# Side-chain chemistry in a nanobody against a GIN domain-containing protein

The site considered here, on a GIN domain-containing protein from Flavobacteriaceae, poses a problem of mixed chemistry. Its strands and loops place glutamates and arginines among small polar residues, glycines and a few hydrophobic groups. A binder must cover this surface without stranding charged groups away from water or a suitable partner. All structures and binding effects described below are computed, and none has been measured.

The target sequence is: MRSLNQEKDPEIYTNGDFKLHLVSERIRVTADNYSNFYLEGETGYLNLYIAAGDSRIEADKMRAGTVEIQHRGTNKLFVNPQEVLKGEIRSTGDVISINRPATVDIETFYTGRLYFQAP

The starting binder, a 119-residue nanobody, is: QVQLVESGGGLVQAGGSLRLSCAASGSISSFNFMGWYRQAPGKQRELVATISSAGGTNYADSVKGRFTISRDNAKNTVYLQMNSLKPEDTAVYYCRHWMLERGRPVVYWGQGTQVTVSS

Structure prediction before any mutation:
Amino acid sequence: MRSLNQEKDPEIYTNGDFKLHLVSERIRVTADNYSNFYLEGETGYLNLYIAAGDSRIEADKMRAGTVEIQHRGTNKLFVNPQEVLKGEIRSTGDVISINRPATVDIETFYTGRLYFQAP
Amino acid sequence: QVQLVESGGGLVQAGGSLRLSCAASGSISSFNFMGWYRQAPGKQRELVATISSAGGTNYADSVKGRFTISRDNAKNTVYLQMNSLKPEDTAVYYCRHWMLERGRPVVYWGQGTQVTVSS
Repeated sequence: MRSLNQEKDPEIYTNGDFKLHLVSERIRVTADNYSNFYLEGETGYLNLYIAAGDSRIEADKMRAGTVEIQHRGTNKLFVNPQEVLKGEIRSTGDVISINRPATVDIETFYTGRLYFQAP
Repeated sequence: QVQLVESGGGLVQAGGSLRLSCAASGSISSFNFMGWYRQAPGKQRELVATISSAGGTNYADSVKGRFTISRDNAKNTVYLQMNSLKPEDTAVYYCRHWMLERGRPVVYWGQGTQVTVSS
């Protein structure tokens, strides 16, 4: 994993278990294989690419202005979008959004579904 | 269509203090980051400090413990309190405003204010 630089937006590549607290304008996460990843804090733009595999990503404690996802995995993805949730659910894994932002633009291609936990 | 007005720069002796201000006006979204970057002659512009609309902060290692970033959301104004100043802090300090416009990142920069620290 590359060292995080306060002068650049974090790019996180994970194939292991991690818990991170970040405050950044943008964050990009690429998760592979069987990662259990816990992300909390605040960001303006959260880009999540979840590769094929069984990675579980819990970003429900990461307040994010825009969340953009590419969910190709089989496990759950938890997110906390404040304004926009967009992207694709391409496999069996569900996406759980703890709130419902004003803009939701999610395409589903197989059995995985988007669920909202908040009103 | 955001305008940034910086103030507070000047000449100060080593060990002294300055307080920079940057007021943002125009169409300001509620989800934003404000901050300060600096550029010394012959060097790349570097992050000094950032603060989110929710109050989360990040600091460059070189200024931790000496500089404090704060903001007044009602005035859309960010402040940088600079204590224990060193000659190596000499630079043009730029205000930066990052925000989402319809889910997309937009960045605005101030014109810069000179800070000169004499030994």

Numbering is sequential along each chain and follows no antibody scheme. Substitutions are always in the binder, whose three variable loops are CDR1, CDR2 and CDR3. Each candidate is made from, and compared with, the best design so far, called the parent.

## M99A

M99A shortens a CDR3 methionine that has no stable contact with the target. The predicted affinity roughly equals that of the parent, which is retained.

The alanine makes no lasting contact either, suggesting that this side chain contributes little. Elsewhere, binder F33 and R96 gain packing, while binder G103 loses its backbone hydrogen bond and P105 its contact with target Y45.

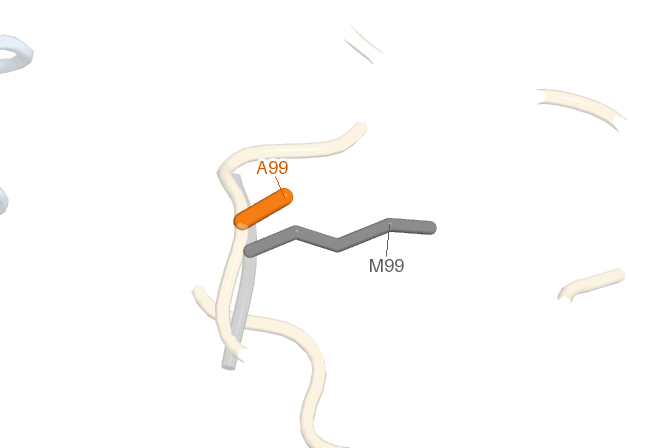
M99A, with no target residue near enough to draw; close-ups show the old side chain in gray, the new in orange and target residues in blue. Each close-up shows one of several predicted models, with close polar atoms joined by dashes; the text counts only contacts that most of the models share.

## Y59N+R104Q

Neither Y59 in CDR2 nor R104 in CDR3 engages the target consistently. The likely effect of Y59N+R104Q is that binding gets neither stronger nor weaker, so the parent stays.

Binder N59 remains out of contact, Q104 only grazes target K86, and binder F31 picks up target R63. Both substituted positions appear peripheral.

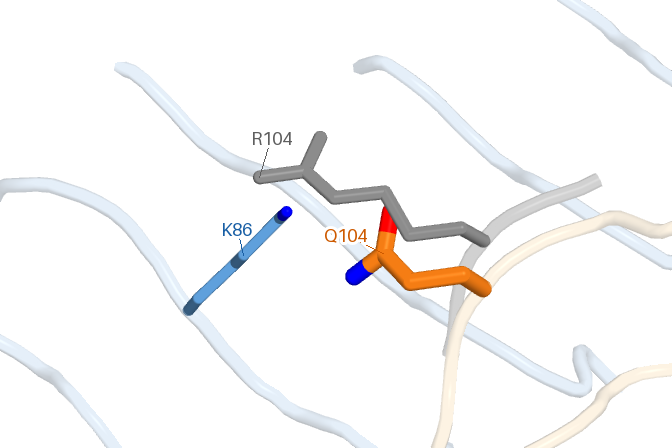
R104Q beside target K86.

## W98F

W98F replaces a CDR3 tryptophan that lies against target E25 and G44. Following this substitution, the modelled complex is far more stable, and the candidate becomes the parent.

The phenylalanine keeps both contacts and adds target R26. Binder F33 also gains packing against target E42, and binder R96 against target E25. The smaller ring probably fits more closely over the glycine and the aliphatic parts of the charged side chains.

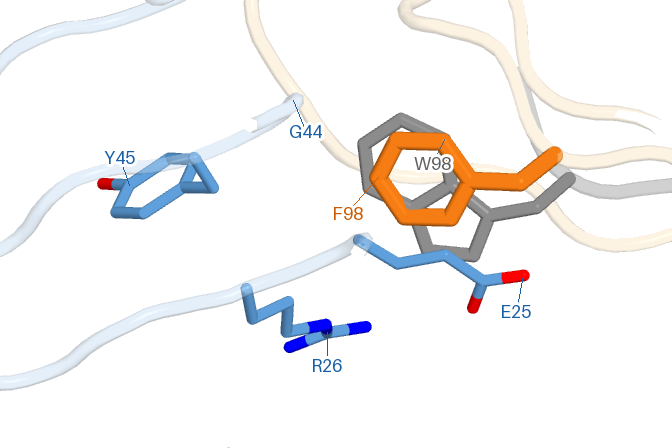
W98F among target E25, R26, G44 and Y45.

## F31N+F33H+F98R

These substitutions exchange three phenylalanines for polar residues. In CDR1, F31 covers target E42, T43, G44, G65 and Q82, and F33 covers target S24, E25, E42 and T43; in CDR3, F98 meets target E25, R26 and G44. For this variant, the predicted strength of binding shrinks sharply, and it is discarded.

No reliable pose emerges, so new contacts cannot be assigned. The loss of so much nonpolar surface is a plausible cause, although no single substitution can be blamed.

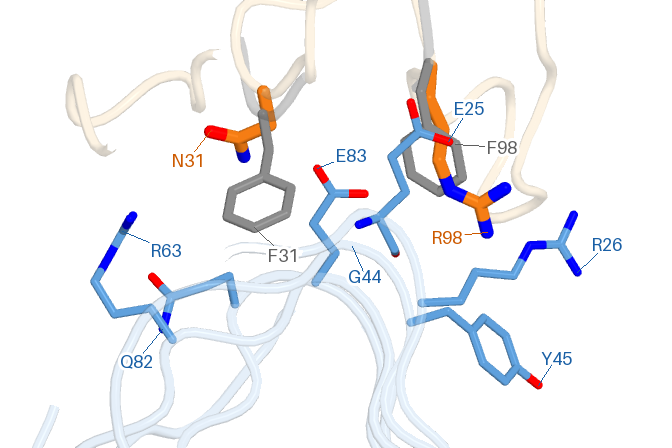
F31N and F98R laid onto the parent's pose, near target E25, R26, G44, R63 and Q82.

## A54Y

A54Y enlarges a CDR2 alanine that only brushes target E42 and R63. It renders the binder neither more nor less potent in predicted binding, and the parent is kept.

The tyrosine does rest against both residues. Added contact with flexible, charged side chains may simply repay the cost of displacing their water.

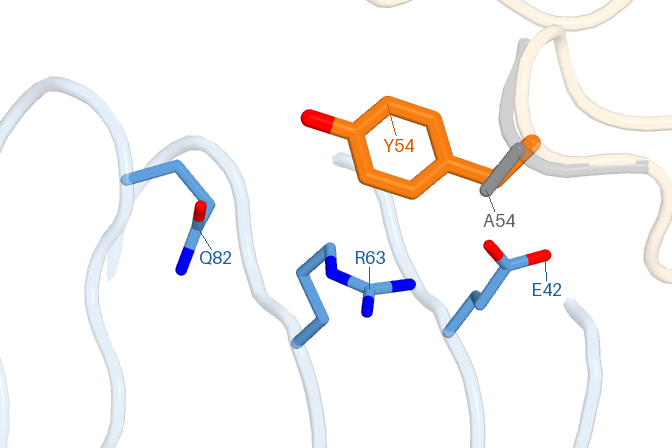
A54Y near target E42, R63 and Q82.

## S52D

S52D alters a CDR2 serine that packs against target E42 and hydrogen-bonds to it. The computed affinity trails that of the parent, and the substitution is dropped.

The aspartate touches target V23 but brings its negative charge close to target E42. Repulsion in place of a hydrogen bond probably explains the decline, which a new bond from binder S53 to that glutamate does not offset.

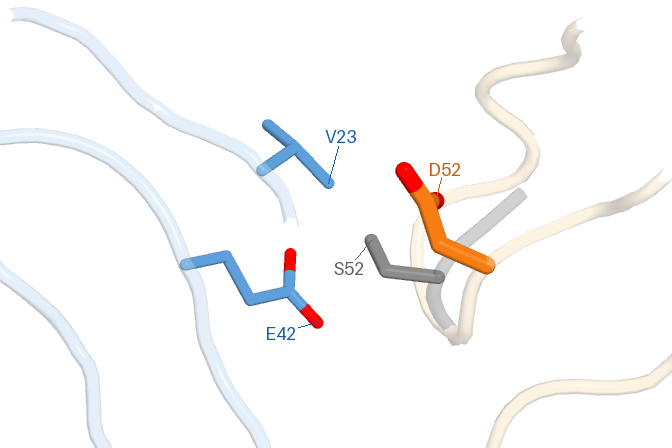
S52D with target V23 and E42.

## F31I+N58D

Binder F31 spans target E42, T43, G44, G65 and Q82, whereas N58 in CDR2 scarcely reaches target V23. The likely effect of F31I+N58D is that binding gets stronger, and both substitutions pass into the new parent.

The pose shifts. Binder I31 keeps target E42, G65 and Q82, and D58 lightly touches target N5. Binder S53 and the backbone of A54 now hydrogen-bond to target E42, although F33 and R96 give up some packing. The added bonds may underlie the gain, but the two substitutions cannot be credited separately.

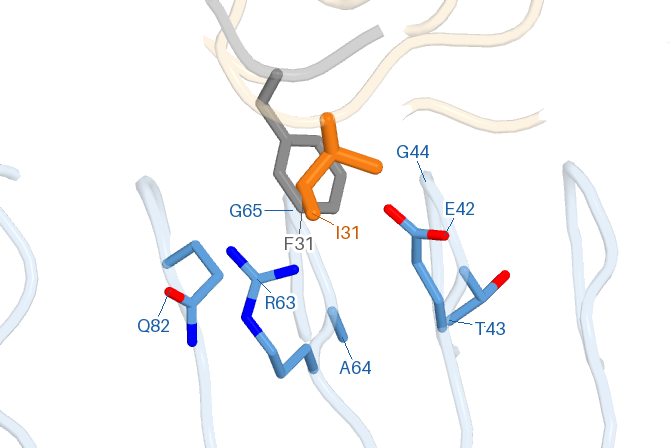
F31I against target E42, T43, G44, G65 and Q82.

## S52M+F98E+G103F

In the parent, S52 hydrogen-bonds to target E42, F98 lies against target E25, R26 and G44, and G103 in CDR3 makes a backbone hydrogen bond to target T66. Following S52M+F98E+G103F, the complex is predicted to be much less stable, and the parent stands.

The variant has no dependable pose. Methionine lacks the serine's hydroxyl, glutamate would bring like charge toward target E25, and phenylalanine may crowd the space around the glycine; any of these could contribute.

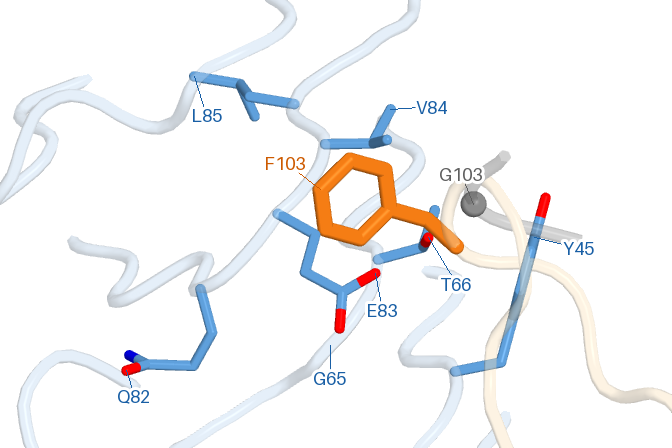
G103F laid onto the parent's pose, near target Y45, T66, E83 and V84.

## S30R+R96E+L100G

S30 in CDR1 makes marginal contact with target E83. In CDR3, R96 forms a salt bridge with target E25, and L100 rests on target G44, G65 and E83. For the S30R+R96E+L100G variant, the computed strength of binding falls steeply, so none is kept.

Binder R30 makes a backbone hydrogen bond to target E83, but E96 faces the like charge of target E25, and G100 hardly reaches the surface. The bond from binder G103 to target T66 also disappears. Charge reversal and lost packing are both credible causes.

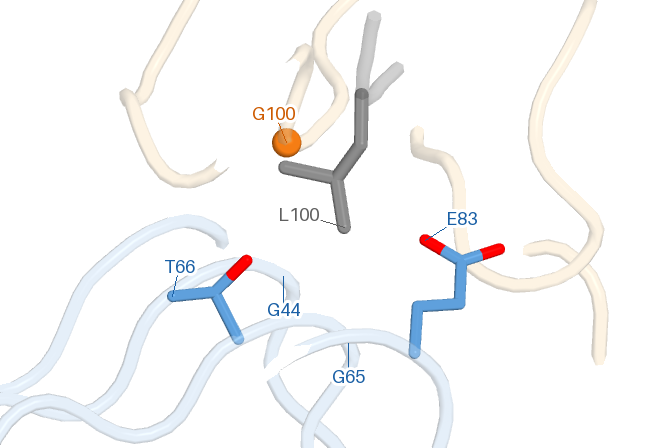
L100G opposite target G44, G65, T66 and E83.

## T50R+G103Q

T50 in CDR2 just reaches target Q6, while binder G103 bonds through its backbone to target T66. T50R+G103Q renders the binder much less potent in modelled binding, and the pair is rejected.

Binder R50 gains a salt bridge with target E25, and Q103 packs against target V84. However, the pose moves, the T66 bond is lost, and binder P105 leaves target Y45. An additional ion pair apparently cannot compensate for the disturbed fit.

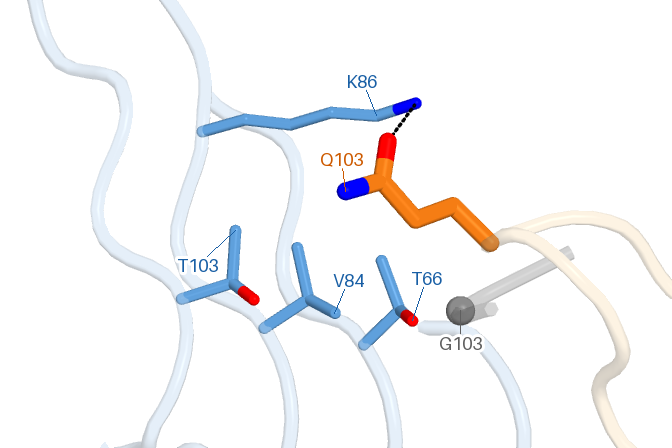
G103Q near target T66, V84, K86 and T103.

## F98D+P105V

These CDR3 residues cover adjoining patches of the target: F98 contacts E25, R26 and G44, and P105 contacts R26 and Y45. The predicted affinity conferred by F98D+P105V falls far below that of the parent, which remains in place.

No convincing pose is found. Aspartate would put a carboxylate near target E25, and valine would remove proline's restraint on the loop, but their effects are not separable.

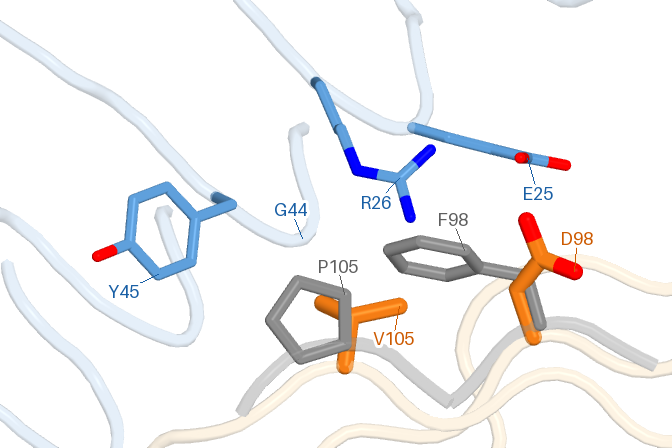
P105V and F98D laid onto the parent's pose, beside target E25, R26, G44 and Y45.

## A54G+G56A+M99L

The backbone of binder A54 hydrogen-bonds to target E42, while G56 in CDR2 and M99 in CDR3 have no persistent contacts. The expected effect of A54G+G56A+M99L is that binding gets stronger, and all three are carried forward.

Binder G54 preserves the backbone bond, A56 settles against target V23, and I31 gains target R63. Binder L99 stays out of contact. A methyl group meeting a valine offers a reasonable explanation, though it is not tested alone.

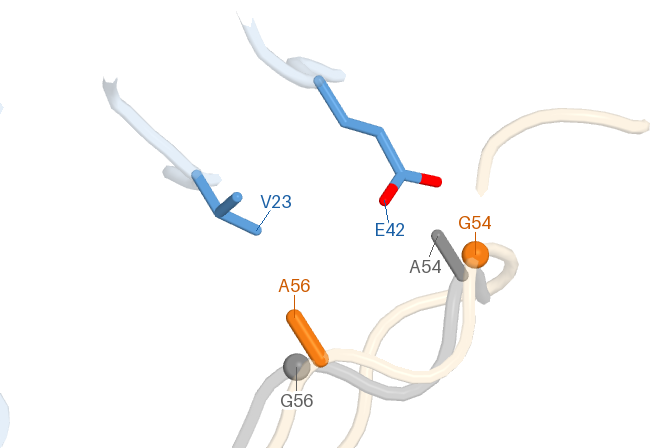
A54G and G56A with target V23 and E42.

## V106Q

V106Q changes a CDR3 valine with no regular partner on the target. Following the substitution, the modelled complex is about equally stable, and the parent is unchanged.

The glutamine finds no partner either, which probably explains why its polarity is tolerated.

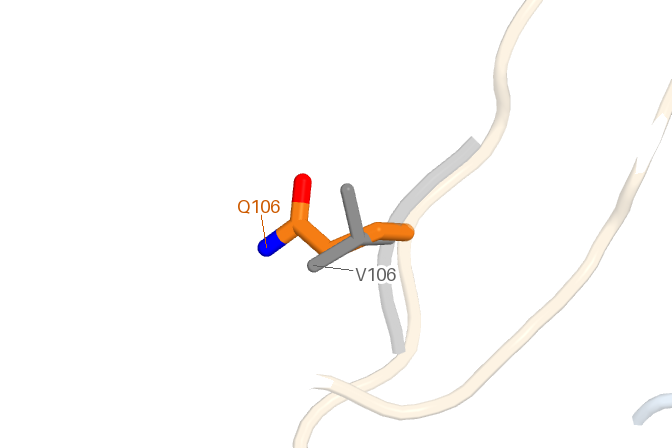
V106Q, with no target residue close enough to be drawn.

## L100A

L100A trims the CDR3 leucine that covers target G44 and G65. For this variant, the predicted strength of binding shrinks, and the leucine is retained.

The alanine only skims target G44, T66 and E83. Binder F98 loses target G44, and the backbone bond of binder G103 moves from target T66 to K86. Since the target's glycines offer no side chains, the binder probably has to supply the bulk that fills this space.

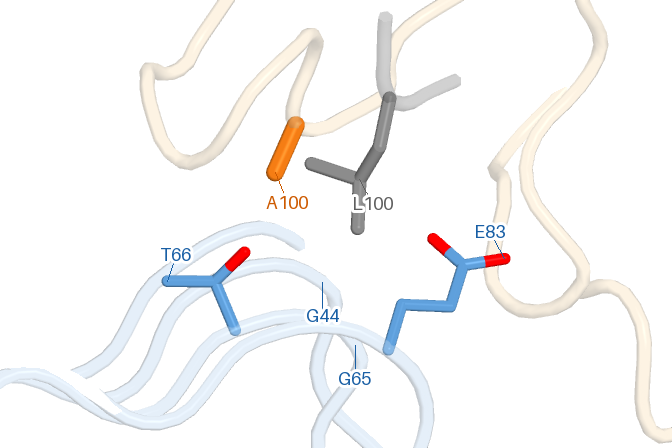
L100A facing target G44, G65, T66 and E83.

## D58I+G103Y

Binder D58 now lies against target L4, and binder G103 holds its backbone bond to target T66. D58I+G103Y renders the binder far less potent in computed binding and is not adopted.

Binder I58 has no stable contact. Y103 packs against target V84 and T103 and hydrogen-bonds to the latter, but the T66 bond is gone. Glycine may permit a close backbone approach that larger residues prevent, although the change at 58 could share responsibility.

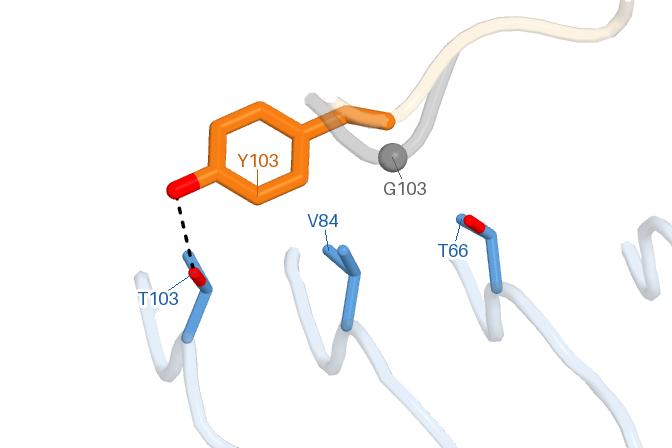
G103Y near target T66, V84 and T103.

## I31L+F98Q

Binder I31 contacts target E42, G44, R63, G65 and Q82, and binder F98 contacts target E25, R26 and G44. The predicted affinity conferred by I31L+F98Q trails that of the parent by a wide margin, so the parent is kept.

In a shifted pose, binder L31 meets target E42, T43, R63 and A64, while Q98 packs against and hydrogen-bonds to target E25 alone. Binder S30 loses its bonds to target E83, and P105 loses target R26. The new polar contact seems a poor exchange for the ring's packing, though the leucine may also matter.

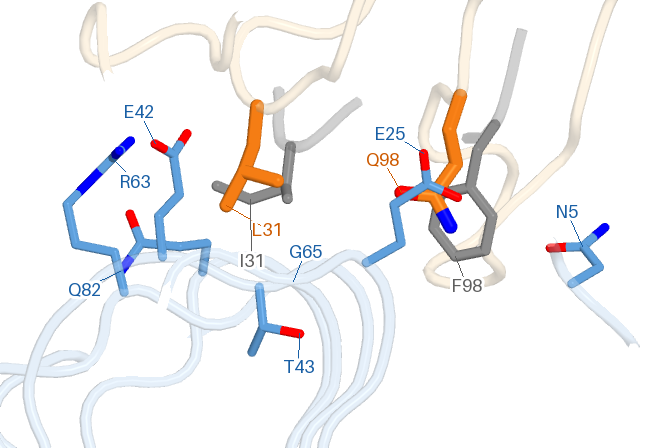
I31L and F98Q among target E25, E42, T43, R63, G65 and Q82.

## The resulting design

The best design overall carries F31I+A54G+G56A+N58D+W98F+M99L. It is predicted to bind far more strongly than the starting nanobody, with a confidently modelled interface.

Its sequence is: QVQLVESGGGLVQAGGSLRLSCAASGSISSINFMGWYRQAPGKQRELVATISSGGATDYADSVKGRFTISRDNAKNTVYLQMNSLKPEDTAVYYCRHFLLERGRPVVYWGQGTQVTVSS

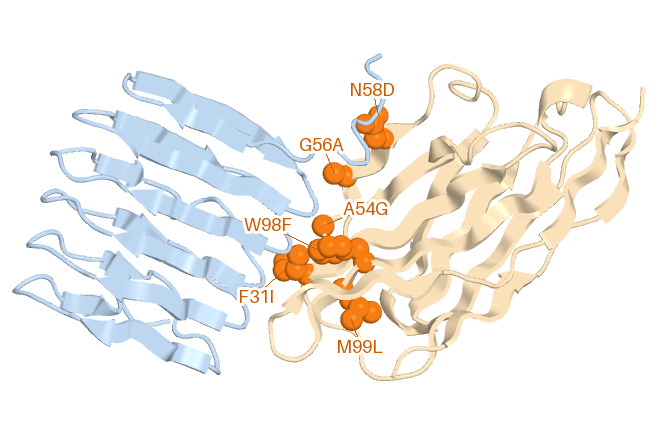
The final complex, with the target in pale blue, the binder in pale orange and side chains that differ from the start as orange spheres.

## What the target asks of a binder

The predictions favor nonpolar packing around target G44 and G65. At binder position 98, phenylalanine is much preferred to tryptophan, and leucine is preferred to alanine at 100; both comparisons rest on single substitutions. Binder I31, F33 and P105 extend this surface, and A56 meets target V23, although their individual contributions are not isolated.

Around that packing, the favored design gives the target's glutamates complementary partners. Binder R96 pairs with target E25, binder S30 bonds to target E83, and binder S52, S53 and the backbone of G54 bond to target E42. Glycine at binder position 103 allows a backbone bond to target T66, while binder positions 59, 99, 104 and 106 tolerate the replacements tried.

The predictions disfavor an acid at binder position 52 and a shortened side chain at 100. Every candidate with a polar or charged residue at 98, a larger residue at 103 or a reversed charge at 96 also fares much worse in the models, though always alongside other substitutions. Extra contacts alone do not ensure a predicted gain, particularly when they displace the existing fit.